# Designing a minibinder against SlyA

The target is SlyA, a transcriptional regulator from Bacillales, or possibly one domain of it. All structures and binding effects described here come from computation, and none has been measured.

Target sequence: MLHYLANEGSTTLVELSHYLYVEKPTTTRTINRLEELGYVEHVPSRDKREKRMQLTVLGQQVYEEVRITIDAFEKDILTGISVEEQQDMVRIMQIIRANILK

Starting binder: SIIKFIAELGKIIEKRLEEKLEKIAKKYGFSDDEDEEAYGEFVKLAFKILNSSTLSKMLKLMKSFAKILSQ

A model of the two together, with the target as the first chain:
């Protein structure tokens, strides 16, 4: 849910429910819990029949810190390895795996 | 063996990444035993971001070698 909202901005409850159905089910309880913790909020809609939700500032901070942490970790462990070498490493491991499996 | 080395390296990398992500979870109050549902959403967030990275491709391959060795 948090990843979806960060990339979509705001969304309707109908759209969010469709997305969550495709992912592992997230209950109304989970949505309410994230709102209670201060990570998700309801926002005004032009159509009052349409309730919209988005990340709060705190929810955006969680998303950004996770994203930055993963990106920094990847950069750190790949220090001194070119993009071309990284691609070769993936390709070589794929070949080895394929040879083992058939 | 090179296959065992790759599998063990993947475990070390995954453990180090998990430690960093767990610090963030604790910082923002995502507790496994108090807020299973909220913690589950944190884990989904981390997984989704990781799955779009080059690191994810490497880790998946390295873990597949660990699975093969366990057979």
């Amino acid at each position: 849910m948090l990843h979806y909202l960060a990339n979509e901005g705001s969304t309707t409850l109908v759209e969010l429910s469709h997305y969550l159905y495709v992912e592992k089910p997230t209950t109304t309880r989970t949505i309410n819990r994230l709102e209670e913790l201060g990570y998700v909020e309801h926002v005004p809609s032009r159509d009052k029949r349409e309730k919209r939700m988005q990340l709060t500032v705190l929810g955006q901070q969680v998303y950004e810190e996770v994203r930055i942490t993963i990106d920094a970790f990847e950069k750190d462990i790949l220090t001194g390895i070119s993009v071309e070498e990284q691609q070769d490493m993936v390709r070589i491991m794929q070949i080895i795996r394929a040879n083992i499996l058939k | 063996s090179i296959i065992k080395f790759i599998a063990e390296l993947g475990k070390i990398i995954e453990k180090r990444l998990e430690e960093k992500l767990e610090k963030i979870a604790k910082k923002y109050g995502f507790s496994d035993d108090e807020d299973e549902e909220a913690y589950g959403e944190f884990v989904k967030l981390a997984f989704k971001i990781l799955n779009s990275s080059t690191l994810s491709k490497m880790l998946k391959l390295m873990k597949s070698f660990a699975k093969i060795l366990s057979q």

The binder has 71 residues in three helices. Helix 1 runs along the target's E65, T69 and F73, and the following loop meets target Y39. Helix 2 reaches from target R29 and R33 across to Y63 and I70. Helix 3 lies against target M93, R97 and I100.

Each trial edits the current lead, initially this starting design, and is compared with it.

## Trial 1

With I24Y and L55N, predicted affinity falls sharply. In helix 1, the tyrosine gains a hydrogen bond to target T69 but loses the isoleucine's contact with V66. In helix 3, the asparagine gives up target F73 and a backbone hydrogen bond to E74. Both edits sacrifice nonpolar contact, a plausible source of the drop.

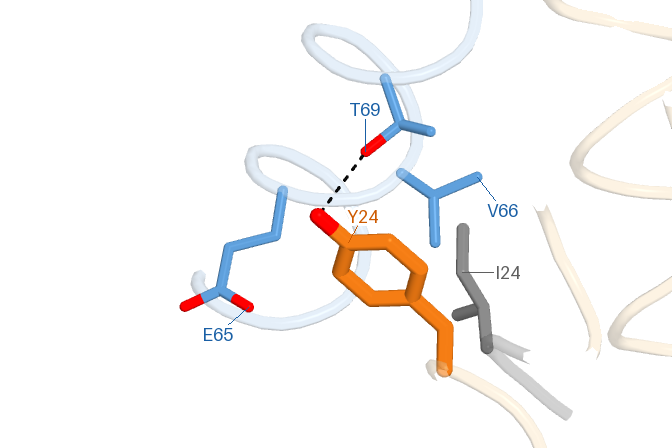
I24Y near target E65, V66 and T69, with the old side chain gray, the new one orange and target residues blue. Only one of the repeated predictions is pictured each time, with dashes for its possible hydrogen bonds; the description keeps to bonds found in a majority of the models.

## Trial 2

F30R, A38E and L61F are predicted to diminish binding, and the lead stands. The loop arginine trades nonpolar contact with target Y39 and V62 for a hydrogen bond to the target's E36 backbone. Binder E38 meets target L37, a poor partner for a charge, while binder F61 exchanges target V90 for R97. The whole binder also shifts, obscuring each edit's part.

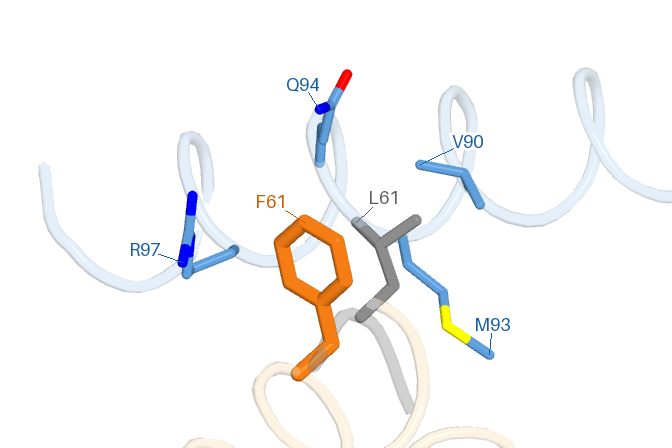
L61F beside target V90, M93, Q94 and R97.

## Trial 3

E41G and L45R, both in helix 2, are expected to reduce affinity. Glycine keeps none of the glutamate's contacts with target M1, T26, T30 and L34, and it tends to weaken helices. The arginine leaves the leucine's site at target L2, H3, Y63 and V66 for L20 and V22.

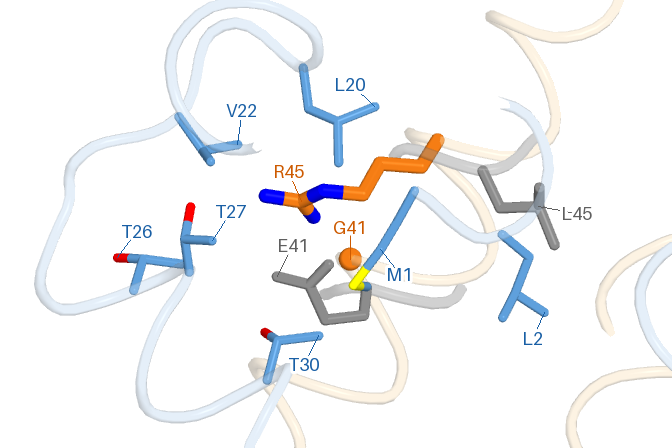
L45R and E41G with target M1, L2, L20, V22, T26, T27 and T30.

## Trial 4

The design with S64E and F65W in helix 3 is predicted to bind worse. The glutamate turns a hydrogen bond with target R97 into a salt bridge. However, the tryptophan loses R97, and binder I68 loses target L101. The larger ring may disturb the fit by more than the charge pair repays.

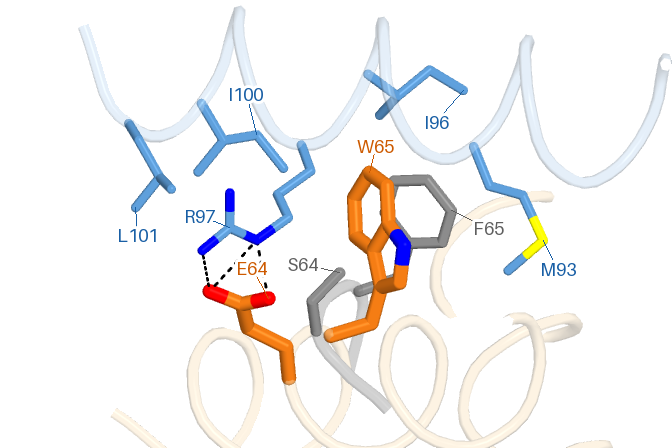
F65W and S64E near target M93, I96, R97, I100 and L101.

## Trial 5

I6W, K20F and K27N give a helix 1 that is inferior by the score. The tryptophan reaches target M93 and I96, and the phenylalanine adds target I70. Against these gains, the asparagine drops the salt bridge to target E65, and binder I13 loses target F73 and I77. Added bulk may simply displace existing contacts.

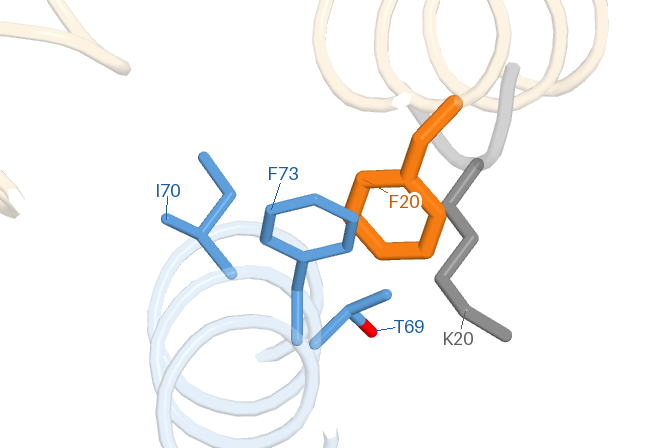
K20F beside target T69, I70 and F73.

## Trial 6

Predicted affinity falls with Y28K, G29L and L61F. Binder Y28 lies against target Y39, L58, V62 and E65, whereas the lysine only grazes Y39. The loop leucine finds no lasting partner, and binder F61 again swaps target V90 for R97. The binder shifts, perhaps because the end of helix 1 loses its aromatic anchor.

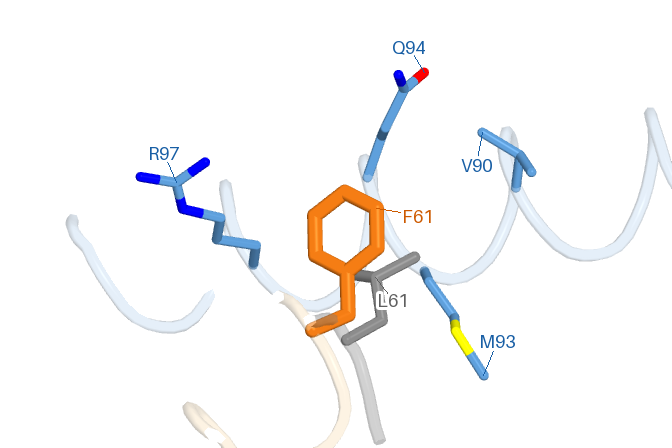
L61F with target V90, M93, Q94 and R97.

## Trial 7

I6S, E41D and F65I are predicted to diminish binding. The serine, like the isoleucine it replaces, hardly reaches target M93. The aspartate pairs with target K24 but loses M1, T26 and L34. At binder position 65, isoleucine retains only target R97, probably being too small to span M93, I96 and I100.

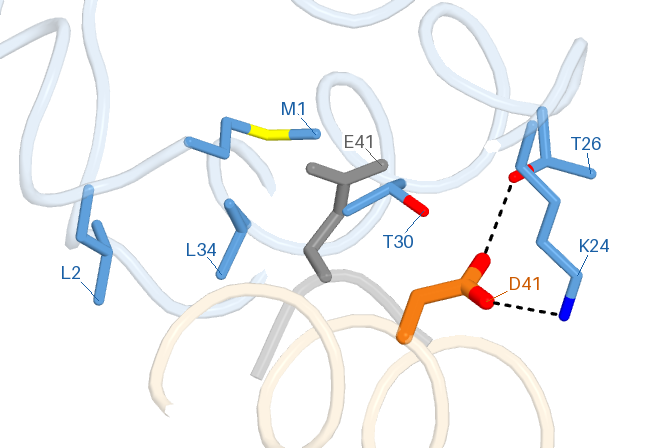
E41D among target M1, L2, K24, T26, T30 and L34.

## Trial 8

E41L, F42L and I49E are expected to enhance affinity, and all three enter the current lead. Binder L41 replaces hydrogen bonds with nonpolar contact at target L20 and I31, keeping T30. Binder L42 retains target V62 and trades V66 for L34. Binder E49 leaves target V66, R67 and I70 and forms hydrogen bonds to Y63 and the H3 backbone.

Helix 2 now seems better matched, with leucines facing hydrophobic residues and a carboxylate facing hydrogen-bond donors, though no single edit can be credited.

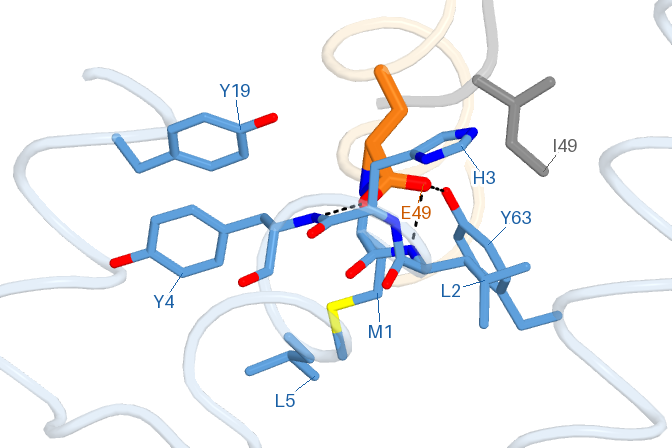
I49E, with the old binder laid onto the new pose, near target M1, L2, H3, Y4, L5, Y19 and Y63.

## Trial 9

I24W and F30E are predicted to bind far worse. The tryptophan moves from target T69 toward V62, and nearby binder K27 loses its salt bridge to target E65. The glutamate abandons the phenylalanine's contacts with target L34, L37 and Y39. As in trial 2, a charge appears ill suited to this hydrophobic patch.

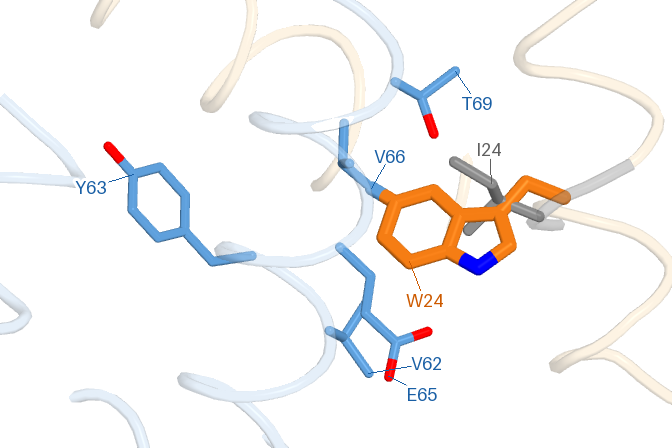
I24W near target V62, Y63, E65, V66 and T69.

## Trial 10

With I13V, K20L and V43T, predicted affinity falls. The shorter valine keeps target F73 but no longer reaches I77. The leucine adds target T69, and the threonine settles against target V66. Elsewhere, binder D32 loses a salt bridge to target R33. These mixed changes offer no clear explanation.

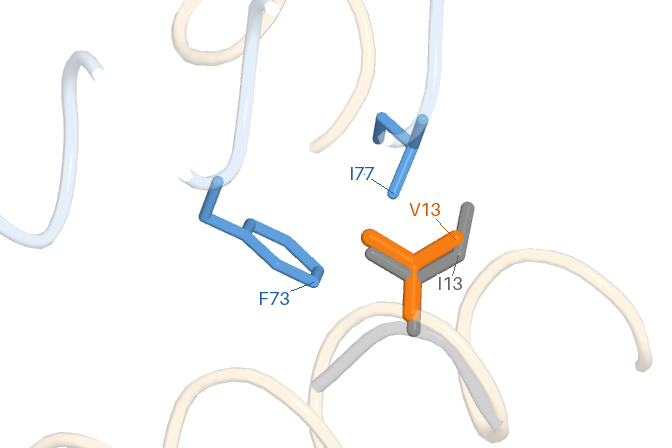
I13V beside target F73 and I77.

## Trial 11

Y39F and L50M in the binder's helix 2 are predicted to boost binding, and both are carried forward. Without its hydroxyl, the ring contacts target V62 as well as V66. The flexible methionine keeps target I70 and extends to R67 and D71. Both changes plausibly improve the fit along this target helix.

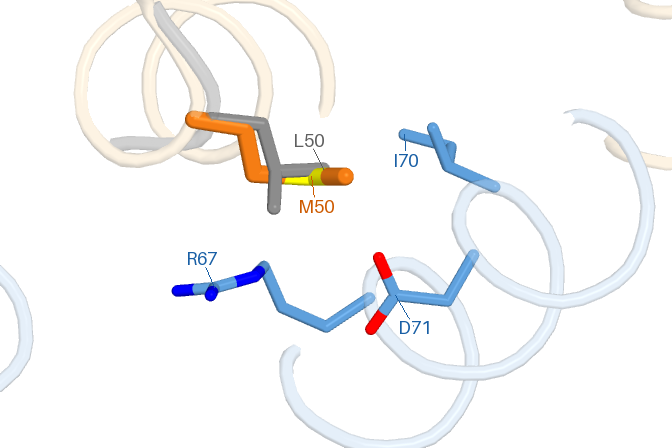
L50M with target R67, I70 and D71.

## Trial 12

I24V and Y28F leave predicted affinity about the same, so the current lead stays. The valine loses target V66. The phenylalanine gives up a hydrogen bond to target E65 but rests against Q61, V62 and E65, preserving the backbone bond to target Y39. The hydroxyl seems dispensable, unless the edits offset each other.

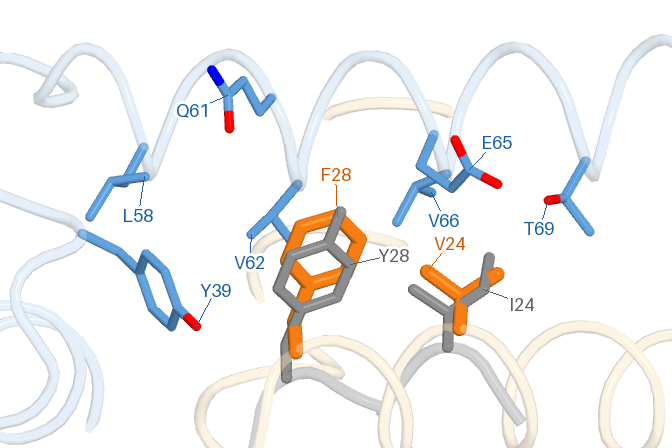
Y28F and I24V near target Y39, L58, Q61, V62, E65, V66 and T69.

## Trial 13

The variant with D35Y and E49Y is inferior by the score. Binder Y35 loses the aspartate's salt bridge to target R33 and finds no stable replacement. In the current lead, binder E49 pairs with target R67 and hydrogen-bonds to Y63 and the Y4 backbone; tyrosine merely rests against Y63. Both acids probably matter because they face arginines.

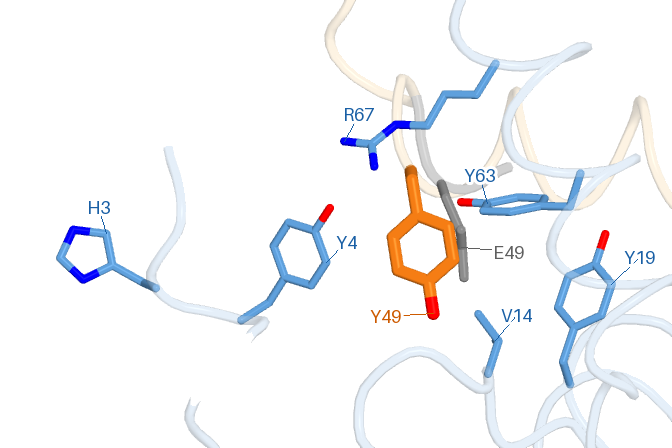
E49Y among target H3, Y4, V14, Y19, Y63 and R67.

## Trial 14

K27R and L42K are expected to reduce affinity greatly. The arginine preserves the salt bridge to target E65, though with less close contact. The lysine leaves target L34 and V62 for L2, and neighboring binder L41 loses target L20. A charge in this hydrophobic stretch is the likelier cause.

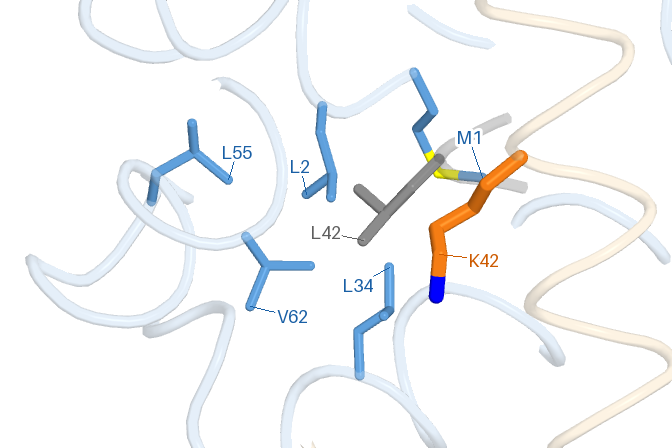
L42K near target M1, L2, L34, L55 and V62.

## Trial 15

L17I and E49K are predicted to bind worse. In helix 1, isoleucine keeps the leucine's contacts with target I70 and F73. The lysine loses the glutamate's hydrogen bonds and salt bridge, only brushing the target. Binder A46 and M50 also lose target R67, consistent with repulsion between positive charges.

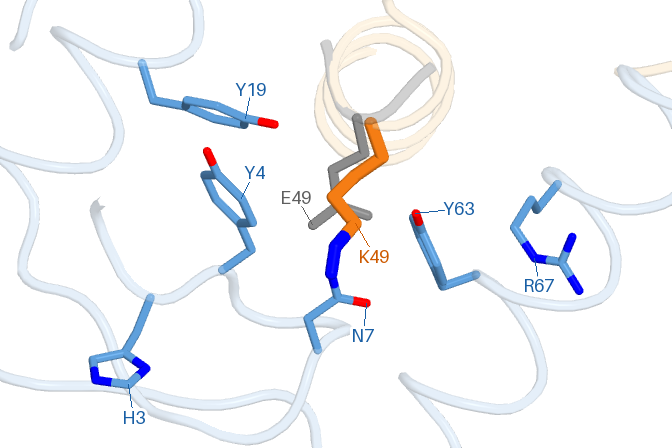
E49K with target H3, Y4, N7, Y19, Y63 and R67.

## Trial 16

Predicted affinity falls with E34R, F47L and K48M in helix 2. The arginine brings a like charge close to target R33. The leucine preserves contact with target I70, while the methionine gains target Y21 but loses a hydrogen bond to the Y19 backbone. Either the repulsion or the lost bond could contribute.

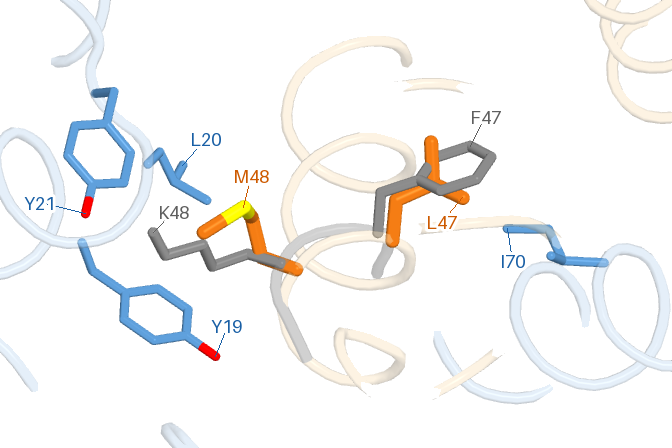
K48M and F47L near target Y19, L20, Y21 and I70.

## Trial 17

A46W and E49V are predicted to diminish binding severely. The tryptophan trades target Y63 for I70, which binder F47 then loses, suggesting crowding where alanine fits. The valine touches target M1 and L2 but cannot reproduce the glutamate's polar bonds.

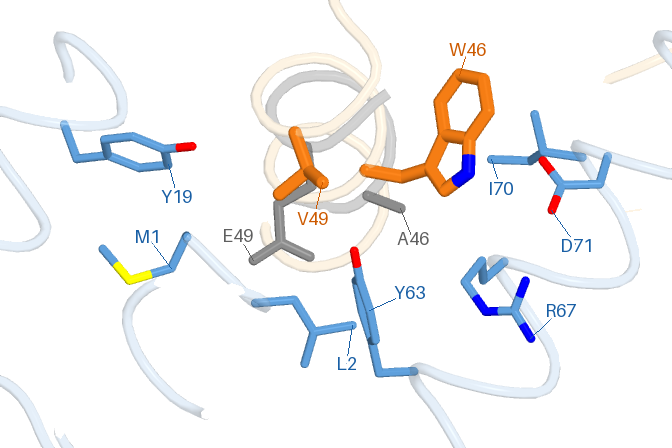
E49V and A46W among target M1, L2, Y19, Y63, R67, I70 and D71.

## Trial 18

K20N and F65W are expected to reduce affinity. The short asparagine only skims target F73, which the lysine's longer chain reaches well. The tryptophan loses target I100, while binder I6 and M58 both lose target M93. As in trial 4, the larger ring seems to unsettle its neighbors.

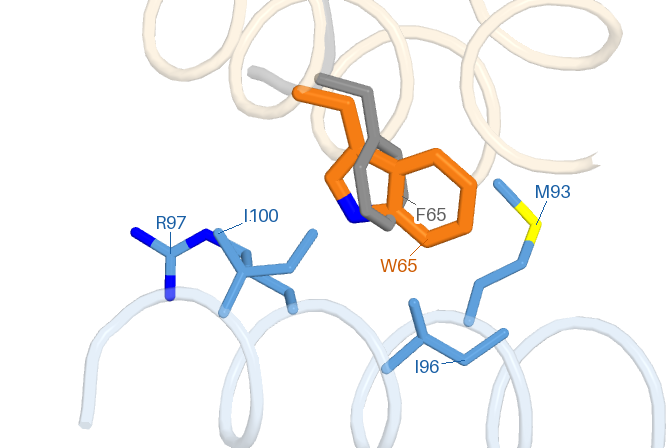
F65W beside target M93, I96, R97 and I100.

## What SlyA wants from a binder

The best design comes from trial 11 and carries Y39F, E41L, F42L, I49E and L50M, all in helix 2. It is predicted to bind far better than the start, and its modelled interface is confident.

Final binder: SIIKFIAELGKIIEKRLEEKLEKIAKKYGFSDDEDEEAFGLLVKLAFKEMNSSTLSKMLKLMKSFAKILSQ

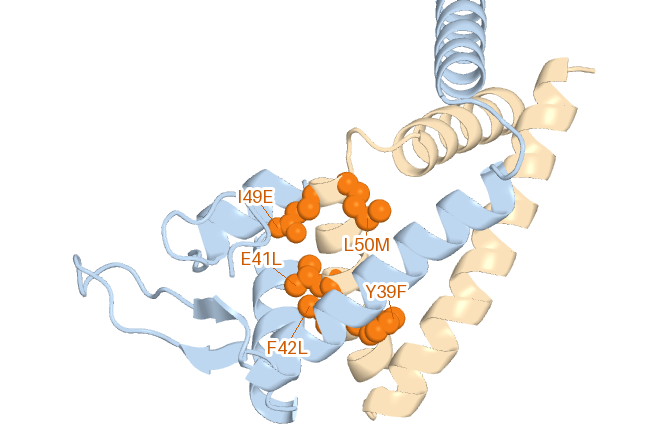
The whole final complex, with the target pale blue, the binder pale orange and side chains that differ from the start as orange spheres.

Because every trial combines edits, preferences at single positions are inferences. The predictions favor a hydrophobic center on helix 2: leucines at binder positions 41 and 42 against target L20, I31, L34 and V62, phenylalanine at 39 against target V62 and V66, and methionine at 50 beside target I70.

Around that center, they favor complementary charges. Binder E49 meets target R67, Y63 and the N-terminal backbone, binder D35 pairs with target R33, and binder K27 pairs with target E65.

On the rest of the binder, they favor isoleucine or valine at 24, aromatic rings at 28 and 30, leucine at 55 against target F73, and phenylalanine at 65 across target M93, I96 and I100.

The predictions disfavor charges at binder positions 30 and 42, positive residues facing target R33 or R67, large rings at binder positions 24 and 46, and tryptophan at 65.